The target is the UPF0127 protein PYRAB11210 from Pyrococcus abyssi: MGVIINESKSVKWEGKVEIADNFIKRAFGFMLRNPGHALIFILPFETRFNATIHGFFMLKSIDVIFLDSEKTVVDVTTLRPWRIYVPKKAAKYVIEGPVGLRKVLKVEVGDKVEWIT

The starting binder is an antibody Fv: VH: QVQLVQSGAEVKKPGASVKVSCKASGYTFTGYFINWVRQAPRQGLEWMGMIDPYYGATRYAQKFKDRVTMTRDTSTSTVYMELSSLRSEDTAVYYCARNGIPTPVGGFAYWGQGTLVTVSS VL: DIVMTQTPLSLSVTPGQPASISCRSSESLEDDNGISFLYWYLHKPGQPPQLLIYLVSNLYSGVPDRFSGSGSGTDFTLKISRVEAEDVGVYYCMQYREGQFTFGGGTKVEIK

Computed backbone of the complex, before any changes:
């Protein structure tokens, strides 16, 4: 079990928090999986195009939060199946989770976000 | 490096089926989508569909959905495209292609050499 | 399905001169962030197609900078600032939307 914390607003989301720590998790995310938990991607550097996410073969929509290297929110979206989303700004971290994640966390661009796995 | 090697040319009669193979090497086979694209003589490129080799999930172009089947064998790092109920207009070169970088937005960066399928009566 | 229309169908270019190829989609390819999933390929005789440009304007690794892409909405352009003999072939645009890829009809480029 883990937690994702919006430090700017003092709210949290509780649930399993997984780091995408192998190639398959990084390549496919929630593809053909029920998004019942949060999945966090850590990129080698801040990037816009390499932070792109896709919904190929996804079963359900997901909430996605993009963070810069300071863990400041730079973009937020809900990705639908078969869509591709290029973030508005370069990101270092990408948080994917069930729809509702962004509402619970009350995330807005500029907020600071941390997590505990 | 990344290499996609396809099976050899085929000659088929109308109404038959053909199954083209595409053997991948030089990368983690299950981590990338494979697309199939064909080109009939004096025609343009035509996307047929894609397969995810990890789960075996497929997405087909509407034109081919009733006649095409894509499969894979992870033990041999090979994908297959089968086209049934062949017609003369299915005479074409068939290519497999893998996504480029950044995935998935990098288009079709790596291509097999092509497989000529000739359908003649 | 989205229809992709390329013009011209063929183009004869004096070596060293510029070339311009148009690709038009039947619907806007633009997402909410102004991103269009549009690609350019070159298919040379006897070779598989090769990727030139992804996401409208980004050169794929190893592609000479004499190639450039531009456009938005429904109208996209590939330009070659100085055509060379190795640029001969058929150029295709390709789009992605909603789980489907579609190629344009192609533009043949020849040297004259």
């Amino acid at each position: 079990m883990g937690v994702i914390i919006n430090e700017s607003k003092s709210v949290k989301w509780e649930g399993k928090v997984e780091i995408a720590d192998n190639f398959i998790k990084r390549a496919f995310g929630f593809m053909l999986r029920n998004p019942g938990h949060a999945l966090i991607f850590i990129l080698p550097f801040e990037t816009r195009f390499n932070a792109t996410i896709h919904g190929f073969f996804m079963l359900k929509s997901i909430d996605v939060i993009f963070l810069d290297s300071e863990k400041t929110v730079v973009d937020v979206t809900t990705l639908r199946p078969w869509r591709i989303y290029v973030p508005k700004k370069a990101a270092k971290y990408v948080i994917e989770g069930p729809v509702g994640l962004r509402k619970v966390l009350k995330v807005e661009v500029g907020d600071k976000v941390e997590w505990i796995t | 490096q990344v290499q996609l090697v396809q099976s050899g040319a085929e000659v088929k009669k109308p109404g038959a089926s053909v199954k083209v193979s595409c053997k991948a090497s030089g990368y983690t086979f299950t981590g990338y989508f494979i697309n199939w694209v064909r080109q009939a003589p004096r025609q343009g490129l035509e996307w047929m569909g894609m397969i995810d080799p990890y789960y075996g999930a497929t997405r087909y172009a509407q034109k081919f959905k009733d006649r095409v089947t894509m499969t894979r064998d992870t033990s041999t790092s090979t994908v297959y495209m089968e086209l049934s109920s062949l017609r003369s207009e299915d005479t074409a070169v068939y290519y497999c292609a893998r996504n480029g970088i950044p995935t998935p937005v990098g288009g079709f960066a790596y291509w097999g050499q092509g497989t000529l399928v000739t359908v003649s009566s | 399905d989205i229809v992709m229309t390329q013009t011209p169908l063929s183009l004869s270019v004096t070596p060293g001169q510029p070339a311009s190829i148009s690709c038009r989609s039947s619907e806007s390819l633009e997402d909410d962030n102004g991103i269009s999933f549009l690609y350019w390929y070159l298919h040379k005789p006897g070779q598989p197609p090769q990727l030139l440009i992804y996401l409208v304007s980004n050169l794929y690794s190893g592609v000479p900078d004499r190639f450039s892409g531009s456009g938005s909405g429904t109208d996209f352009t590939l330009k070659i600032s100085r055509v060379e003999a190795e640029d001969v072939g058929v150029y295709y645009c390709m789009q992605y939307r909603e789980g489907q890829f579609t190629f344009g009809g192609g533009t043949k480029v020849e040297i004259k």

Binder residues are marked HC (heavy chain) or LC (light chain) and numbered sequentially along each chain; unmarked residues belong to the target. All structures and binding effects described here are computed, not measured.

The site is largely hydrophobic. At the start, the first two HC loops cover Phe23, Ile24, Phe28, Met31 and the Phe56/Phe57 pair, while the third reaches Thr52 and His54. The LC meets Phe49 and the stretch from Trp82 to Lys88. Each variant is built on the best design so far, called the template.

The first variant combines HC D52S/T103N with LC I35N. Originally HC Asp52 rests on Met31, HC Thr103 grazes Thr52, and LC Ile35 lies against Val86. The variant is predicted to bind better and becomes the template. HC Asn103 hydrogen-bonds to the Thr52 backbone and contacts His54, and LC Asn35 stays on Val86. HC Ser52 makes only faint contact, while nearby HC Tyr55 gains a hydrogen bond to the Met31 backbone. A longer polar reach at HC 103 and the removal of a charge beside hydrophobic residues may both help, though no change is isolated.

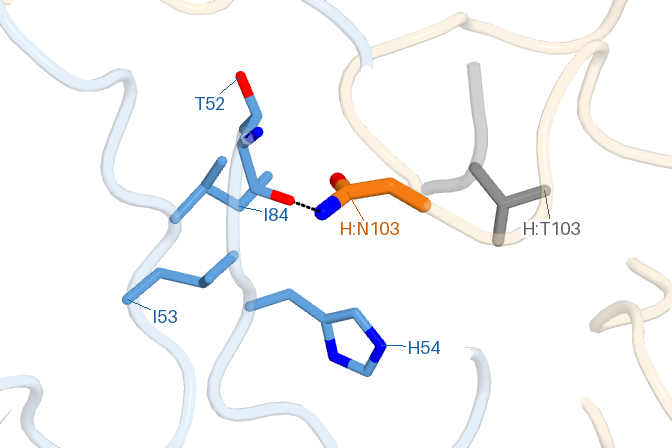
HC T103N beside Thr52 and His54, with the old side chain gray, the new one orange and target residues blue. Each close-up shows one of several predicted models, with close polar atoms joined by dashes; some don't hold up in repeat predictions, and the text doesn't count them.

LC R97S replaces an arginine that has no lasting contact with the target. The calculation slightly favors it, and it is carried forward. The serine has no stable contact either, so the contacts do not explain the gain.

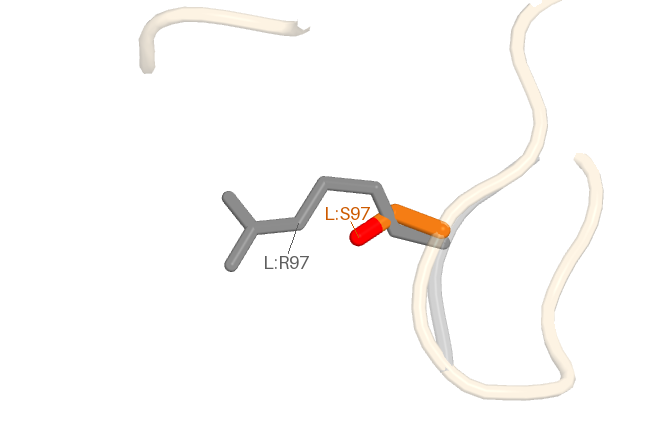
LC R97S, with no target residue close enough to be drawn.

Next comes HC Y32D/P104I with LC N33Y/N35D. HC Tyr32 touches Phe23, and HC Pro104 sits against His54, Phe56 and Ile84. LC Asn33 hydrogen-bonds to Tyr85 and the backbone of Val86, a residue LC Asn35 also touches. This variant is predicted to bind far worse. It cannot be placed reliably on the target, so its contacts are unknown. Adding charges beside hydrophobic residues while removing a hydrogen-bonding amide is a plausible cause.

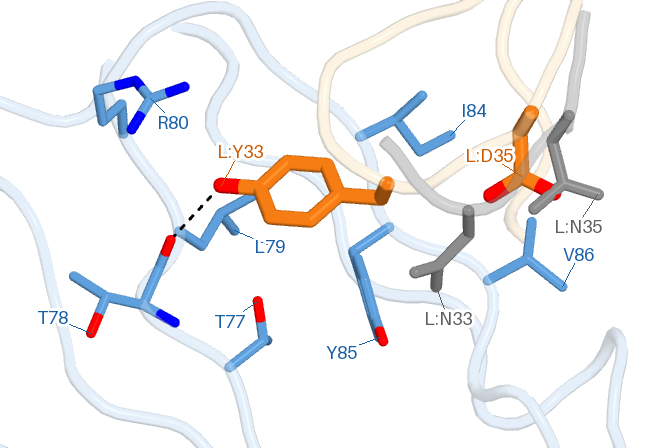
LC N33Y/N35D near Ile84, Tyr85 and Val86.

HC Y55M/N103S with LC Y54W alters the residues bonded to the Met31 and Thr52 backbones, along with a framework tyrosine on Phe49. The calculation disfavors the set. HC Met55 still meets Met31 and Leu32, and LC Trp54 keeps Phe49, but HC Ser103 only skims the target. Both backbone hydrogen bonds disappear, probably because methionine has no side-chain donor and serine is too short.

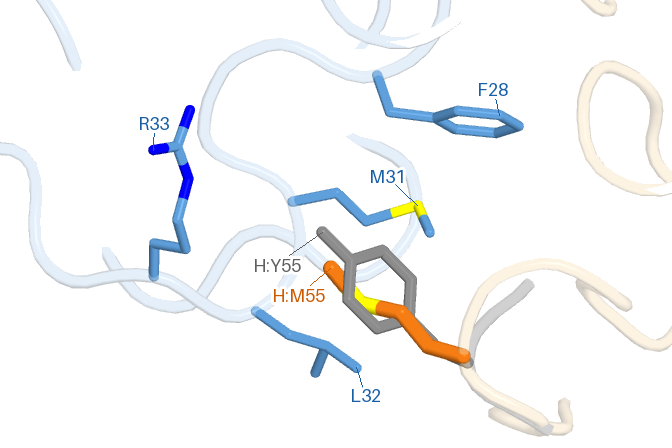
HC Y55M with Phe28, Met31 and Leu32.

In HC F33Y/S52D with LC N35I, the outgoing phenylalanine lies among Met31, His54, Phe56 and Phe57, the serine brushes Phe28, Met31 and Phe57, and the asparagine touches Val86. Predicted binding is much worse. HC Tyr33 adds Phe28, HC Asp52 presses on Met31 and Phe57, and LC Ile35 keeps Val86, but HC Tyr55 loses its backbone bond. The hydroxyl and carboxylate may be costly to bury in this hydrophobic patch.

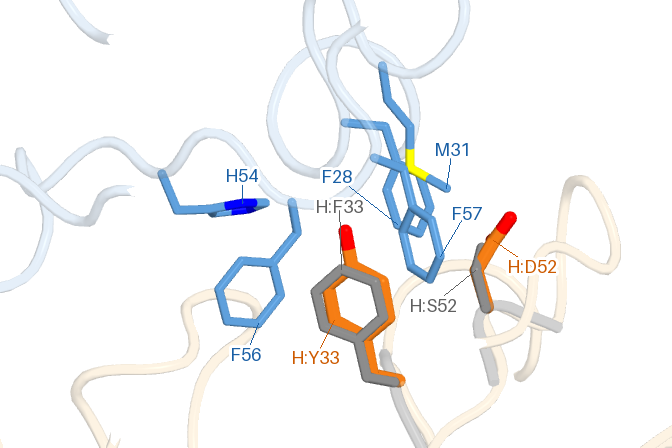
HC F33Y/S52D among Phe28, Met31, His54, Phe56 and Phe57.

Another variant joins HC Y54L/N103T to LC N35I/S97H. In the template, HC Tyr54 covers Ile24 and Phe28, HC Asn103 bonds to Thr52, LC Asn35 meets Val86, and LC Ser97 has no steady partner. These changes are predicted to impair binding. HC Leu54 retains only Phe28, and the two LC positions keep their previous roles. HC Thr103 touches His54 without bonding to Thr52, and the Met31 bond goes too. Those losses may outweigh a new salt bridge from LC Glu98 to Arg80.

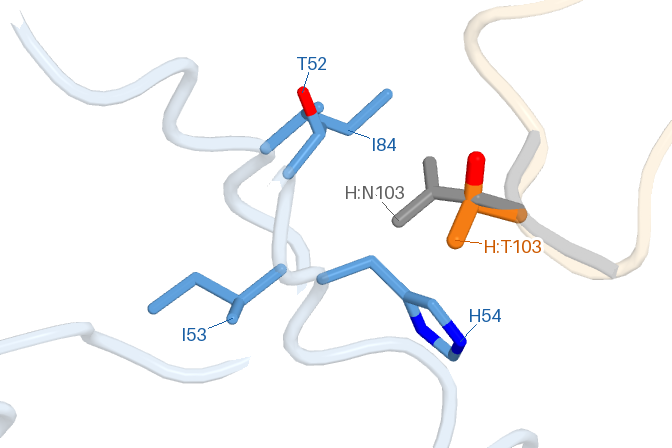
HC N103T next to Thr52, Ile53 and His54.

HC G106F puts an aromatic ring where glycine hardly reaches Phe49. Predicted binding is essentially unchanged, and the template stays. HC Phe106 settles against Phe49, and HC Asn103 gains a bond to that residue's backbone. However, HC Ile101 leaves Phe49 and HC Tyr54 leaves Phe28, so gains and losses may cancel.

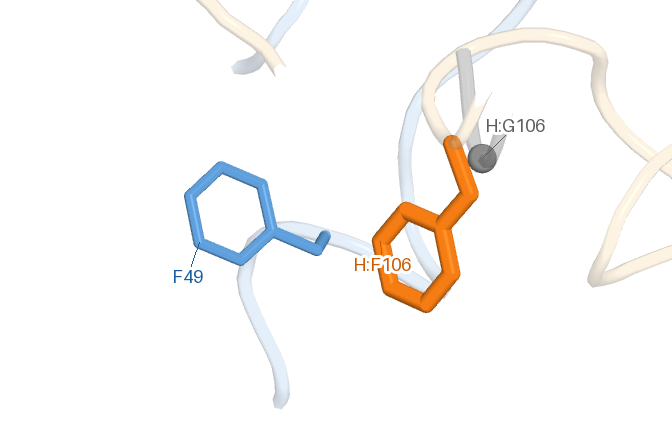
HC G106F beside Phe49.

HC F33L/T58F/G106L with LC G99F changes the ring that spans Met31, His54, Phe56 and Phe57, plus residues that lightly touch Phe57, Phe49 and Trp82, respectively. The variant is predicted to bind worse. HC Leu106 and LC Phe99 engage Phe49 and Trp82, and HC Phe58 stays peripheral, but HC Leu33 loses Met31 and His54. Added bulk elsewhere apparently fails to make up for thinner packing here.

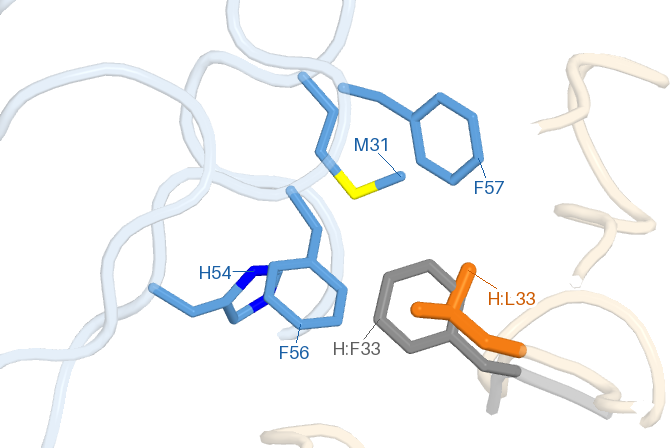
HC F33L with Met31, His54, Phe56 and Phe57.

HC S52N/N103L comes with LC E98W/F101V. Besides the serine near Met31 and the asparagine bonded to Thr52, this replaces LC Glu98, which pairs with Arg83, and LC Phe101, which rests on Phe56. It is strongly disfavored by the calculation. HC Asn52 meets Phe28, and LC Trp98 lies against Arg80 and Arg83, its backbone bonding to that of Trp82. Yet the salt bridge is gone, HC Leu103 has no side-chain donor for Thr52, and LC Val101 falls short of Phe56. Any of these losses could contribute.

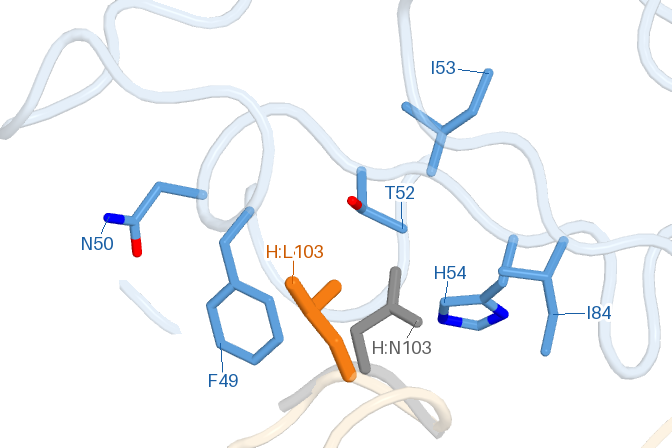
HC N103L near Phe49, Asn50, Thr52 and His54.

HC T58L/R59V/V105T acts on a threonine at the edge of Phe57, an arginine across Phe57 and Trp82, and a valine against Phe49, Thr52 and Ile84. The combination is predicted to impair binding severely. HC Leu58 and HC Val59 keep their predecessors' partners, but HC Thr105 loses Phe49, and the Thr52 and Met31 backbone bonds vanish. A hydroxyl in this nonpolar spot may unsettle the third HC loop, although the other changes could share responsibility.

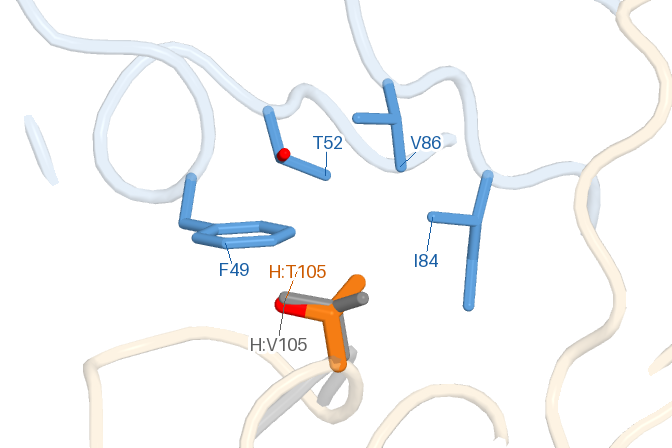
HC V105T among Phe49, Thr52, Ile84 and Val86.

HC S52E with LC N35I/S97R/Q100P revisits the serine near Met31 and the asparagine on Val86, together with two LC residues lacking stable contacts. The result is worse predicted binding. HC Glu52 lies against Phe28, Met31 and Phe57, while LC Ile35 keeps Val86 and LC Pro100 grazes Trp82. LC Arg97 hydrogen-bonds to the Ile84 backbone but comes close to Arg83. An acid among hydrophobic groups and repulsion between arginines are both possible penalties.

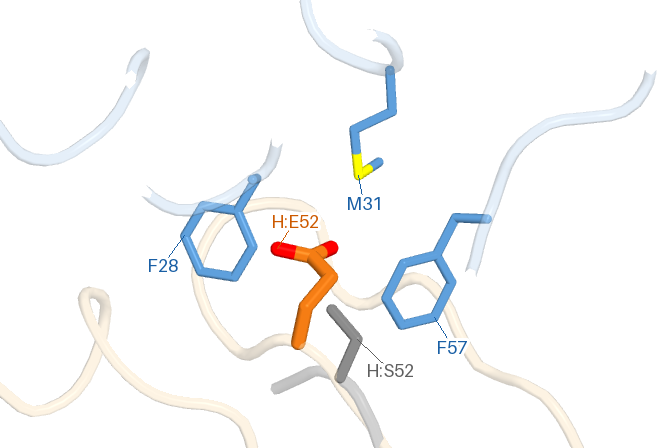
HC S52E with Phe28, Met31 and Phe57.

HC S52D/N103T with LC N35I restores the starting residues at the positions facing Met31, Thr52 and Val86, while keeping LC Ser97. The calculation disfavors this reversal. HC Asp52 contacts Met31 and Phe57, LC Ile35 stays on Val86, and HC Thr103 only brushes His54. The Met31 and Thr52 backbone bonds are lost again, which supports the reading of the first variant without separating its changes.

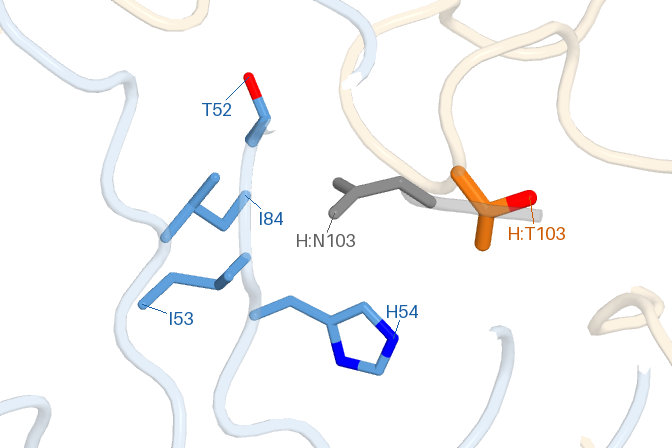
HC N103T beside Thr52, His54 and Ile84.

HC S52N/I101G/N103T with LC F37S again changes the residues near Met31 and Thr52, plus HC Ile101 on Phe49 and LC Phe37 on Ile84. It is predicted to bind worse. HC Asn52 meets Phe28 and HC Thr103 meets His54, but HC Gly101 has no stable contact and LC Ser37 scarcely reaches Ile84. Reduced packing and the missing Met31 and Thr52 bonds probably both count.

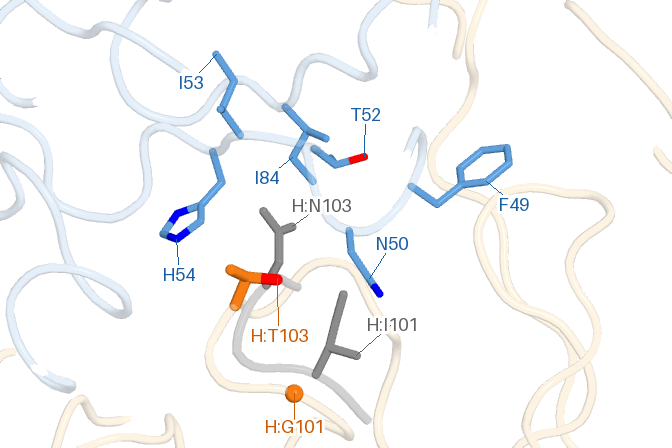
HC I101G/N103T near Phe49, Asn50, Thr52 and His54.

In HC Y32M/I101W with LC N33E, the old HC residues touch Phe23 and Phe49, while LC Asn33 bonds to Tyr85 and Val86 and contacts Lys88. A large drop in binding is predicted. HC Trp101 gains a hydrogen bond to Asn50, but HC Met32 nearly loses Phe23, and LC Glu33 merely leans on Tyr85. Glutamate cannot donate a hydrogen bond as the amide can, which may explain part of the drop.

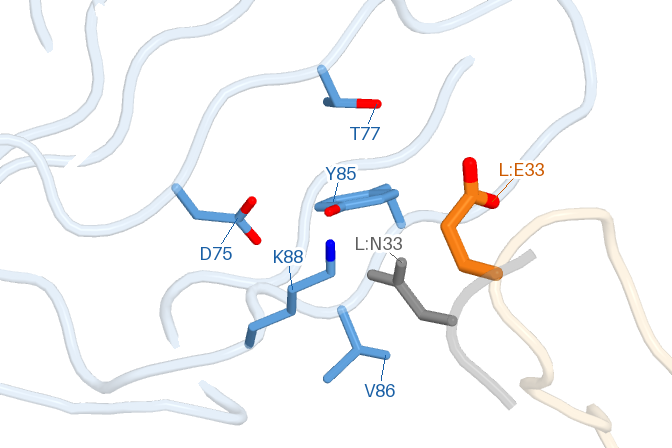
LC N33E with Asp75, Tyr85, Val86 and Lys88.

HC Y54G removes the ring lying over Ile24 and Phe28. The calculation finds little difference, and the template is retained. Glycine makes no lasting contact, and HC Tyr55 loses its bond to Met31. The ring therefore seems dispensable, and losing that bond is unlikely by itself to explain the earlier setbacks.

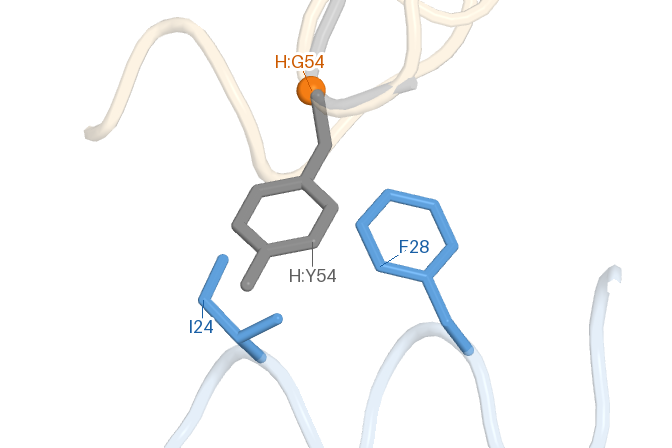
HC Y54G beside Ile24 and Phe28.

HC Y54G/I101N/G106F with LC F101Y changes that same tyrosine, the isoleucine and glycine by Phe49, and the LC phenylalanine on Phe56. The set is predicted to improve binding slightly and becomes the template. HC Phe106 and LC Asn58 now engage Phe49, while HC Val105 and LC Tyr54 ease away from it, and HC Ser52 closes on Phe57. HC Gly54, HC Asn101 and LC Tyr101 make only glancing contacts. HC Phe106 may be more useful once HC Ile101 no longer competes for Phe49, but the gain belongs to the whole set.

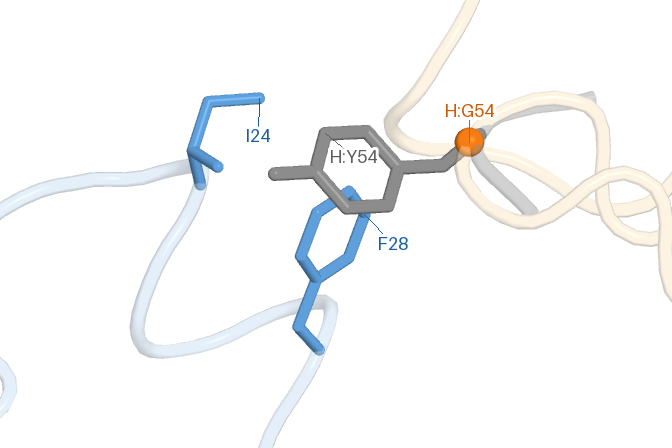
HC Y54G in the combined variant, with Ile24 and Phe28.

LC Y54V shortens a framework residue that now only skims Phe49. Predicted binding stays about level, so the change is not kept. Valine touches Phe49 just as lightly, suggesting that the ring adds little here. HC Tyr55 again loses its Met31 bond without an evident cost.

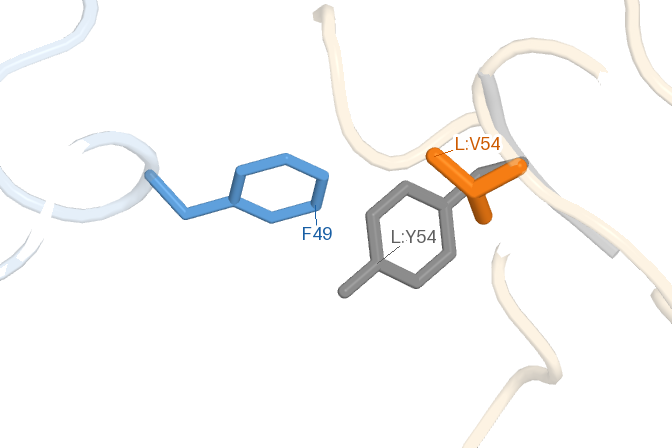
LC Y54V next to Phe49.

The best design overall carries HC D52S/Y54G/I101N/T103N/G106F and LC I35N/R97S/F101Y. It has a confidently modelled interface and is predicted to bind far better than the start: VH: QVQLVQSGAEVKKPGASVKVSCKASGYTFTGYFINWVRQAPRQGLEWMGMISPGYGATRYAQKFKDRVTMTRDTSTSTVYMELSSLRSEDTAVYYCARNGNPNPVFGFAYWGQGTLVTVSS VL: DIVMTQTPLSLSVTPGQPASISCRSSESLEDDNGNSFLYWYLHKPGQPPQLLIYLVSNLYSGVPDRFSGSGSGTDFTLKISRVEAEDVGVYYCMQYSEGQYTFGGGTKVEIK

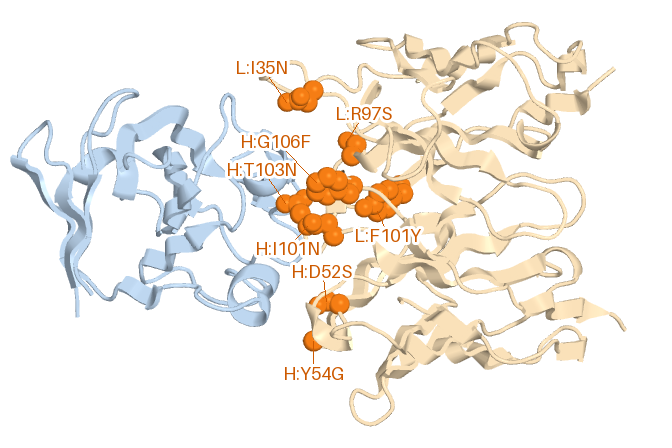
The final complex, with the target pale blue, the binder pale orange and side chains that differ from the start as orange spheres.

For this target, the predictions favor hydrophobic packing supported by neutral hydrogen-bond donors that reach the target backbone. The packing comes from aromatic HC Tyr32 on Phe23, HC Phe33 among Met31, His54, Phe56 and Phe57, and HC Tyr55 on Phe28, Met31 and Leu32. Compact HC Pro104 and HC Val105 join LC Phe37 around Ile84, and HC Phe106 covers Phe49. The polar anchors are HC Asn103 to Thr52, LC Asn33 to Tyr85 and Val86, LC Tyr96 to Trp82, and the salt bridge from LC Glu98 to Arg83. A small, neutral serine appears to suit HC 52 and LC 97, whereas HC 54 and LC 54 can each lose their ring.

Most of these preferences are inferred from combined changes. Within that limit, the predictions argue against acidic or larger residues at HC 52, tyrosine or leucine at HC 33, a polar group at HC 105, arginine near Arg83, and replacing the asparagine at HC 103 or LC 33.